A site made of polar side chains, exposed backbone and acidic groups poses a chemical problem: a binder must replace the water it strips from them while finding enough nonpolar surface to rest on. The target here, the VanZ protein of Enterococcus faecium, offered such a site to an 87-residue helical minibinder. All structures and binding changes described below were predicted by computation, and none was measured.

The target sequence was: MGKILSRGLLALYLVTLIWLVLFKLQYNILSVFNYHQRSLNLTPFTATGNFREMIDNVIIFIPFGLLLNVNFKEIGFLPKFAFVLVLSLTFEIIQFIFAIGATDITDVITNTVGGFLGLKLYGLSNKHMNQKKLDRVIIFVGILLLVLLLVYRTHLRINYV

The starting binder was: SKAAAKTVKKYMMAHYKYKGELIKAAEKDPPDKKAIKKTLKDMDDAIDKLKKLMDEAIKKSMPADALKMNTQHHMLVKLHQNALALQ

Structure prediction before any mutation:
Amino acid sequence: MGKILSRGLLALYLVTLIWLVLFKLQYNILSVFNYHQRSLNLTPFTATGNFREMIDNVIIFIPFGLLLNVNFKEIGFLPKFAFVLVLSLTFEIIQFIFAIGATDITDVITNTVGGFLGLKLYGLSNKHMNQKKLDRVIIFVGILLLVLLLVYRTHLRINYV
Amino acid sequence: SKAAAKTVKKYMMAHYKYKGELIKAAEKDPPDKKAIKKTLKDMDDAIDKLKKLMDEAIKKSMPADALKMNTQHHMLVKLHQNALALQ
Repeated sequence: MGKILSRGLLALYLVTLIWLVLFKLQYNILSVFNYHQRSLNLTPFTATGNFREMIDNVIIFIPFGLLLNVNFKEIGFLPKFAFVLVLSLTFEIIQFIFAIGATDITDVITNTVGGFLGLKLYGLSNKHMNQKKLDRVIIFVGILLLVLLLVYRTHLRINYV
Repeated sequence: SKAAAKTVKKYMMAHYKYKGELIKAAEKDPPDKKAIKKTLKDMDDAIDKLKKLMDEAIKKSMPADALKMNTQHHMLVKLHQNALALQ
């Protein structure tokens, strides 16, 4: 019962990342294909028009790192860190191939930093809270944040410019 | 080159103009979705024009000029993509 919930939340969070990163939180997800816009930036930290975007990329990947540690305690740090890196890189490659976004090495760096922080935050929190209680807190807060994201999305006005 | 710097400045000013238009339209109650869609169309046209100028610079063997324009092109594409949720 608890394993199904924690794995389901991880899967749901991954779907949320796909929706946010690849489909830009749009209700009509196919509309990203209408513009055929492709750009590539391989020079880190040079094309950021909005510093908030870099902060947002870090923040959105923190829960993913936390959930990896909730769900995969037997797997070491390095494979989980590598998975975060590969996932973020995959998102950027998909954006380039399908011409649905702006491919930027900065996004890979910031997403990976976020996942790193999530992985380390779990370990630090476990020093002050037993594992079962920590997992329940993360799952509860994660579910609450997903509900709040959906409510926030229905009232979205300014924060995505 | 002098021409490339002028182009980069033009589209940098356009970037901030479009950002201001998007913010102003989105802050209205209800949001002015007609203005948002118009600004997004204007941005799409500007992105295409800047891309053509970059391609011309590459064709003329001026890759440093194309690289400067690419940074500005990429910033415009990012702003456009971030604004899609406002529709």

The binder's third helix supplied most of the interface. Its His74 hydrogen-bonded to target Ser39 and Asp104, its Lys78 paired with target Glu53 and Asp104, and its His80 and Gln81 met target Gln37. Each variant was built on the best design so far, the incumbent, and compared with it.

The first variant, H80F, was predicted to bind far worse. Binder His80 had rested against target Tyr35 and Gln37 and hydrogen-bonded to the latter, whereas the phenylalanine variant could not be placed reliably. Phenylalanine keeps a flat ring but lacks the ring nitrogens, which suggested that an aromatic shape alone was insufficient.

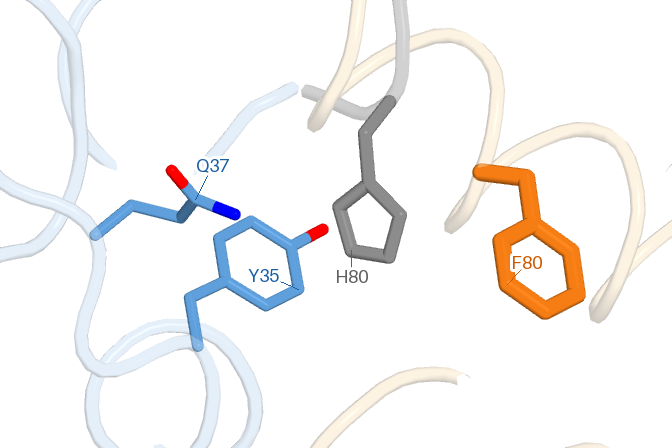
H80F is shown beside target Tyr35 and Gln37, with the old side chain gray, the new one orange and target residues blue. Throughout, dashed lines are the polar contacts of just the one model drawn; the text counts only contacts that most of the models share.

With Y16K and H80L together, computed binding went down sharply. Tyr16, in the binder's first helix, had no lasting target contact, while leucine removed both the ring and the hydrogen-bonding ability of His80. No dependable binding geometry emerged, and this variant could not separate the mutations' effects.

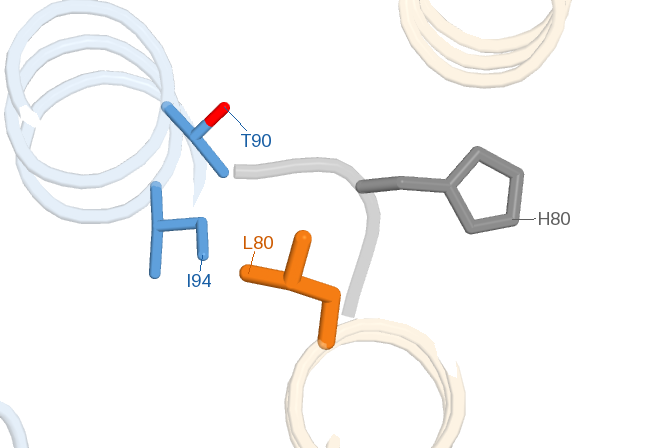
H80L is shown with target Thr90 and Ile94, the old binder overlaid on the new pose.

M75T was probably unfavorable in the prediction. Binder Met75 had lain against target Ala47, and the shorter threonine instead touched and hydrogen-bonded to target Thr48. Although the first helix gained contacts, binder Thr71 and His74 also left Ala47, and His80 left target Tyr35. The new hydrogen bonding may not have repaid the lost packing.

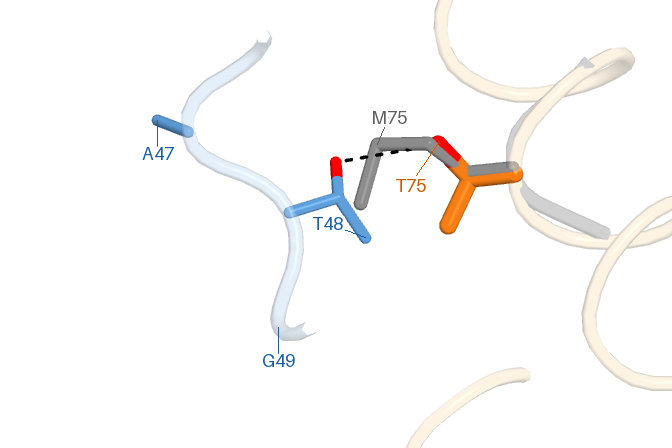
M75T is shown with target Ala47, Thr48 and Gly49.

The Q87L variant probably came out behind in the prediction as well. The binder's terminal glutamine had only grazed target Gln26 and Tyr35, and leucine merely brushed Tyr35. Such faint contacts explained little, and the shifts elsewhere mixed gains with losses.

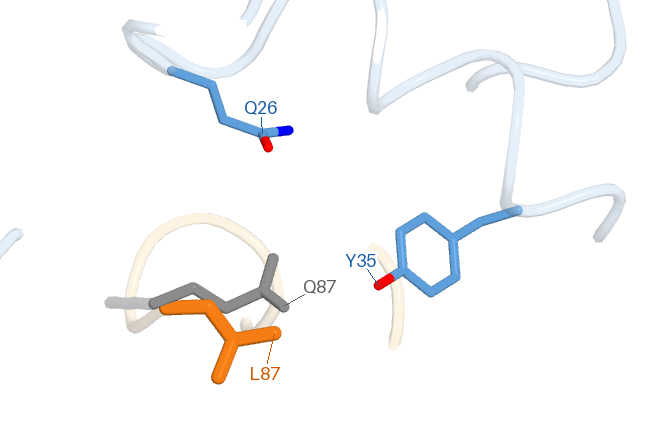
Q87L appears alongside target Gln26 and Tyr35.

Combining H73Q, H74K and H80L gave what was expected to be a much weaker binder. Binder His73 had touched target Ser39, and His74 had fitted among Ser39, Asn41, Ala47, Ala102 and Asp104. Lysine could in principle pair with that aspartate, but the complex had no trustworthy arrangement. With His80 also replaced, the loss could not be assigned to position 74.

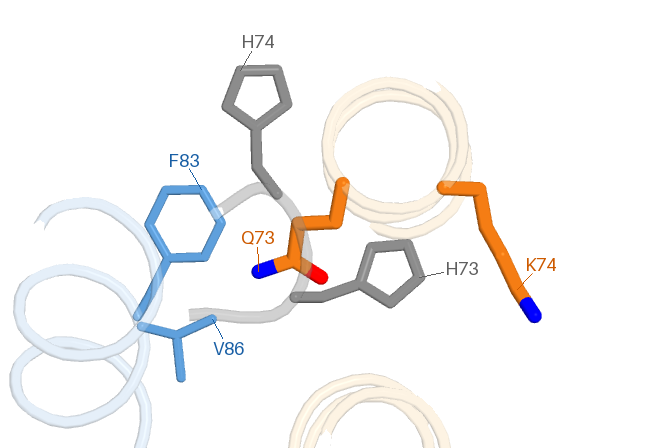
H74K and H73Q are shown with target Phe83 and Val86, the old binder overlaid on the new pose.

H73Q with H80Y left computed binding about unchanged, so the starting design remained the incumbent. Binder Gln73 exchanged packing on target Ser39 for a hydrogen bond to the backbone of Arg38. Tyr80 stayed against target Tyr35 and Gln37 without histidine's hydrogen bond, so that particular bond appeared dispensable. A ring bearing a polar group may be what suited position 80, although Gln73 could have offset a cost.

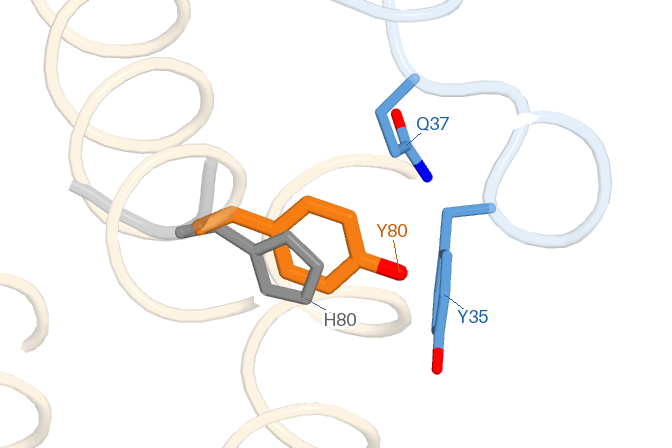
H80Y is shown with target Tyr35 and Gln37.

H80L alone was computed to be strongly unfavorable. The contacts of His80 with target Tyr35 and Gln37 gave way to an uncertain placement of the whole binder. Leucine, neither aromatic nor polar, was thus enough to account for the earlier losses in variants containing it, without showing that its companion mutations were harmless.

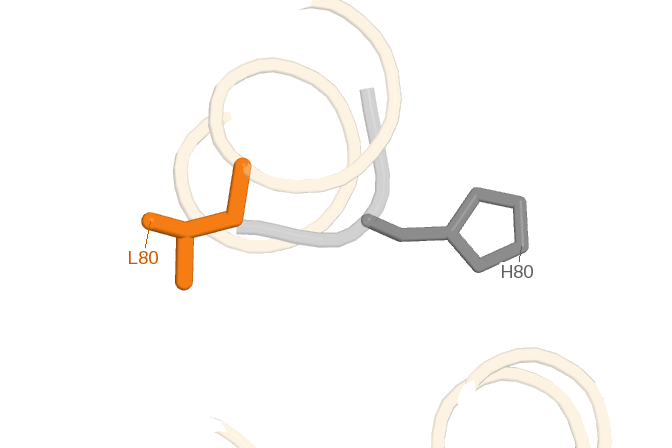
H80L is shown with the old binder overlaid on the new pose and no target residue near enough to draw.

A variant carrying N70F, H74T and V77T came out roughly level in the prediction and was not kept. Binder Phe70 lay against target Leu40 and Asn41, replacing asparagine's hydrogen bond to the Leu40 backbone. Thr74 preserved the bond to target Ser39 but no longer reached Asp104, while Thr77, similar in shape to valine, still touched Ser39 and Ala102. Added packing may have balanced the lost polar contacts.

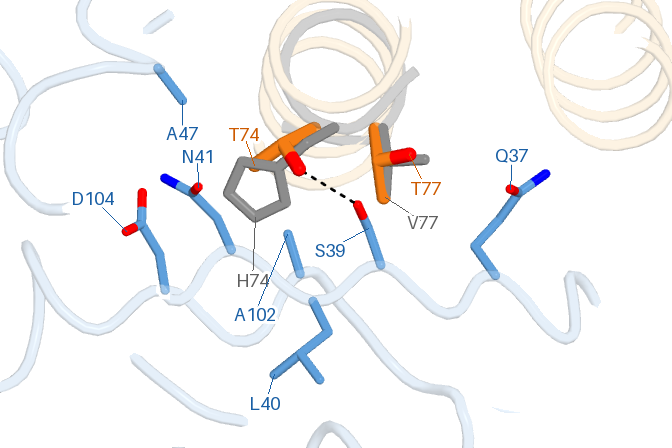
H74T and V77T are shown among target Gln37, Ser39, Leu40, Asn41, Ala47, Ala102 and Asp104.

N82K was predicted to bind better, and this variant became the incumbent. Binder Asn82 had scarcely reached target Glu53 and Tyr160. Lysine hydrogen-bonded to the Tyr160 backbone and lay along Tyr160 and Val161; binder Ala85 also met Tyr160, though Leu86 left target Arg157. Reach was the likely advantage, since lysine's long hydrocarbon stem can pack while its amine donates a hydrogen bond.

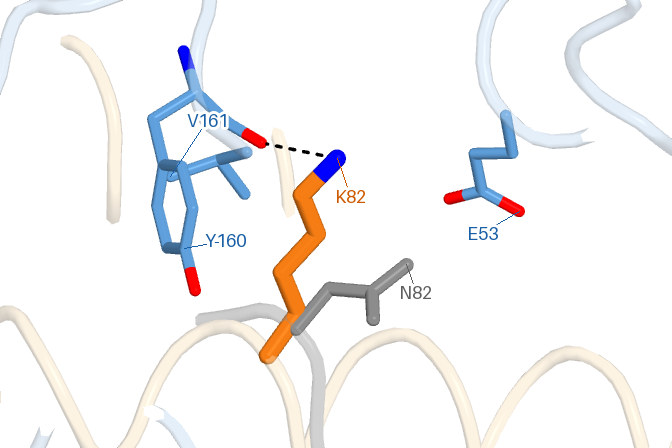
N82K is shown with target Glu53, Tyr160 and Val161.

When K9N, I23M and Q81Y were added, computed binding went up, and all were carried forward. Binder position 9 had no steady target contact in either form, and position 23 touched target Ile158 in both. Tyr81 kept glutamine's contacts with target Lys24 and Gly101, added Tyr35, Gln37 and Ile100, and hydrogen-bonded to the backbones of Gln37 and Ala99. That made it a plausible contributor, though it was never tested alone. Meanwhile, target Gln37 gained a hydrogen bond from binder Asp48 and parted from His80.

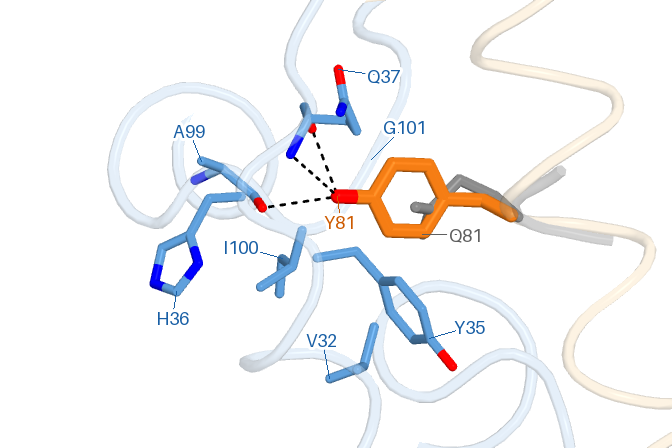
Q81Y is shown among target Val32, Tyr35, His36, Gln37, Ala99, Ile100 and Gly101.

The combination of D44N, N70Q and H80L fell far behind in the prediction. Binder Asp44 had hydrogen-bonded to target Gln37, Asn70 had bonded to the Leu40 backbone, and His80 had by now rested only on Tyr35. No reliable complex was found afterwards. The first two mutations were conservative, and H80L was the likeliest cause given its earlier effect alone.

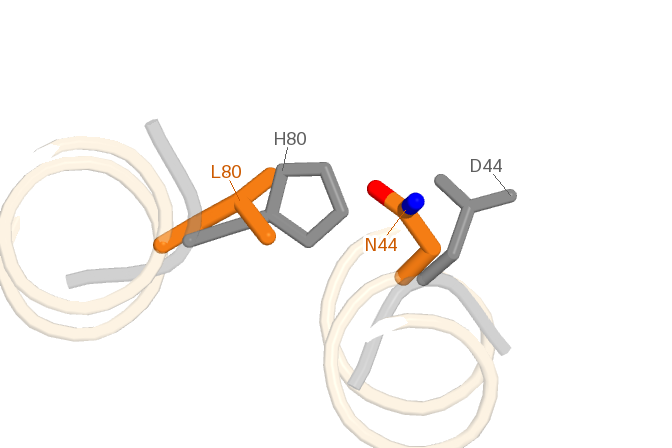
D44N and H80L are shown with the old binder overlaid on the new pose and no target residue within drawing range.

V77M with Y81N was expected to yield a slightly stronger binder, which took over as the incumbent. Binder Met77 retained valine's contacts with target Gln37, Ser39 and Ala102 and extended to Arg38 and Gly101. Asn81 gave up tyrosine's broad network, touching only target Lys24. Binder Lys78 gained salt bridges to target Asp104 and Asp107 while losing its hold on Ala47 and Ala102. Methionine's reach and the new charge pairing may together have outweighed the lost ring.

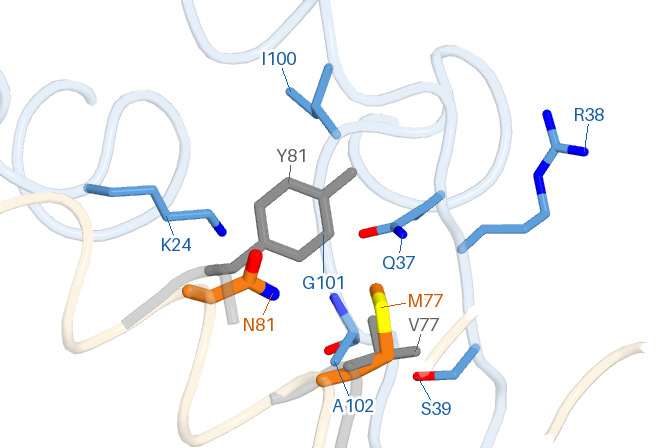
Y81N and V77M are shown with target Lys24, Gln37, Arg38, Ser39, Ile100, Gly101 and Ala102.

N70Q paired with the reversion M77V was predicted to bind worse. Binder Gln70 kept the hydrogen bond to the backbone of target Leu40, but Val77 withdrew to Ser39 and Ala102. Binder Ile47 and Asp48 also lost target Gln37, although His80 regained it. This supported the value of a longer side chain at 77 in this setting, without excluding a cost from Gln70.

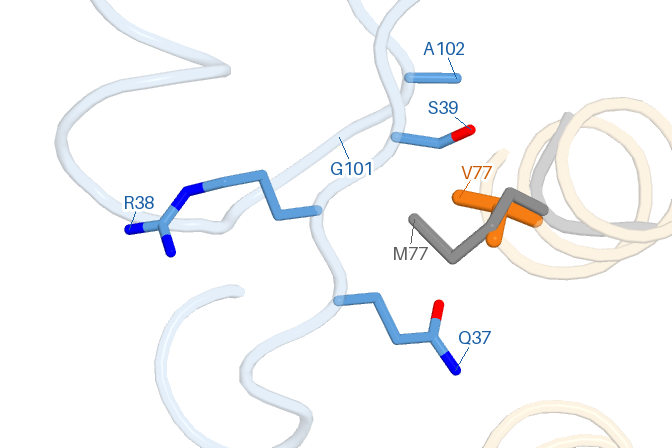
M77V appears with target Gln37, Arg38, Ser39, Gly101 and Ala102.

With N70V and H80S, computed binding dropped steeply. Valine's side chain cannot make the hydrogen bond that binder Asn70 had made to target Leu40, and serine offers little of the surface that His80 had laid against Tyr35. The binder's position became uncertain. Polarity without a ring may have been inadequate at 80, though either mutation could have contributed.

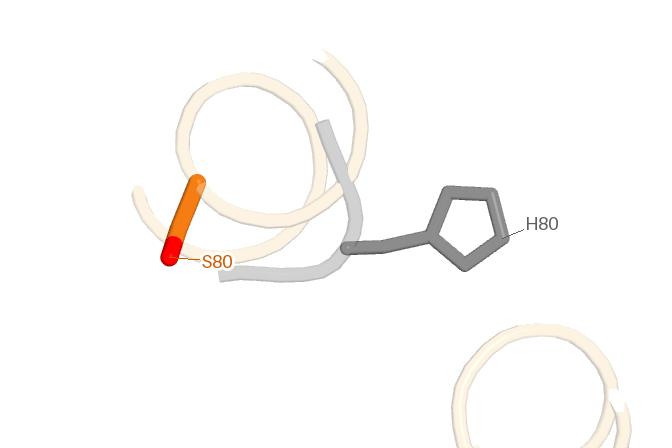
H80S is shown with the old binder overlaid on the new pose and no target residue close enough to include.

H74F, H80K and K82N together were computed to be highly unfavorable. They removed the binder groups that had hydrogen-bonded to target Ser39 and Asp104, the ring against Tyr35, and the lysine that reached Tyr160. With no credible new arrangement to inspect, the loss could not be divided among them.

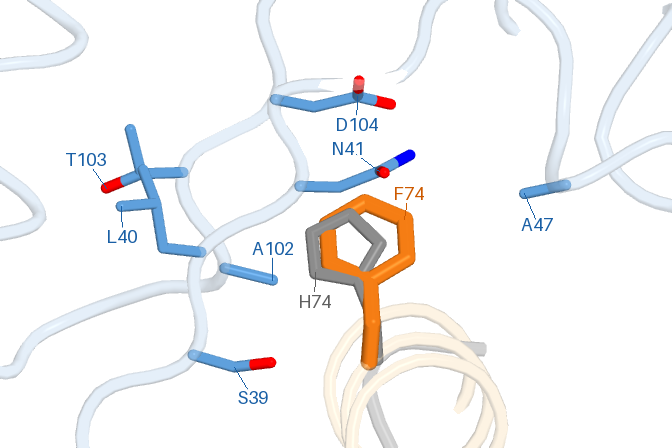
H74F is shown with target Ser39, Leu40, Asn41, Ala47, Ala102, Thr103 and Asp104.

The best design overall differed from the start by K9N, I23M, V77M, Q81N and N82K. It was predicted to bind far better than the starting design, with moderate confidence in the modelled interface.

Its sequence was: SKAAAKTVNKYMMAHYKYKGELMKAAEKDPPDKKAIKKTLKDMDDAIDKLKKLMDEAIKKSMPADALKMNTQHHMLMKLHNKALALQ

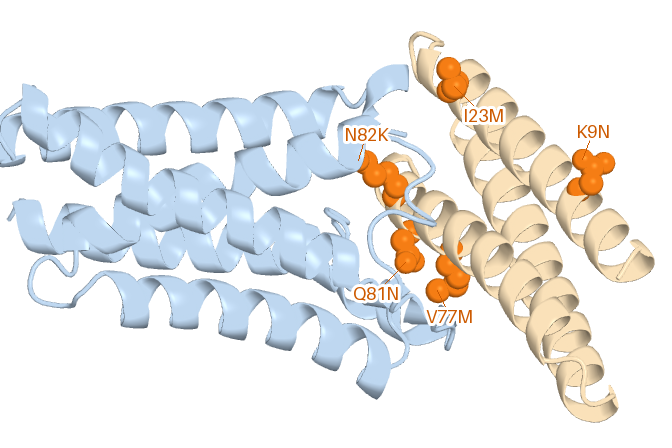
The whole final complex is shown with the target pale blue, the binder pale orange and the side chains that differ from the start as orange spheres.

For this target, the predictions favored an interface carried by the binder's third helix. Position 82 benefited from a long hydrogen-bond donor, lysine, reaching target Tyr160. Position 77 appeared to prefer a long, flexible, nonpolar methionine spanning target Gln37 to Ser39 and Gly101 to Ala102, and alongside it a small asparagine sufficed at 81. The favored design also kept a positive Lys78 facing target Glu53, Asp104 and Asp107, hydrogen-bonding side chains at 70 and 74, and second-helix aspartates at 44 and 48 against target Gln37, although 70 and 74 tolerated a joint change to phenylalanine and threonine alongside Thr77.

Position 80 seemed to need a polar aromatic ring against target Tyr35: histidine, or possibly tyrosine. The predictions argued clearly against leucine or phenylalanine there, and against serine or lysine in the combinations tried. More tentatively, they discouraged shortening the methionines at 75 and 77 or placing leucine at 87.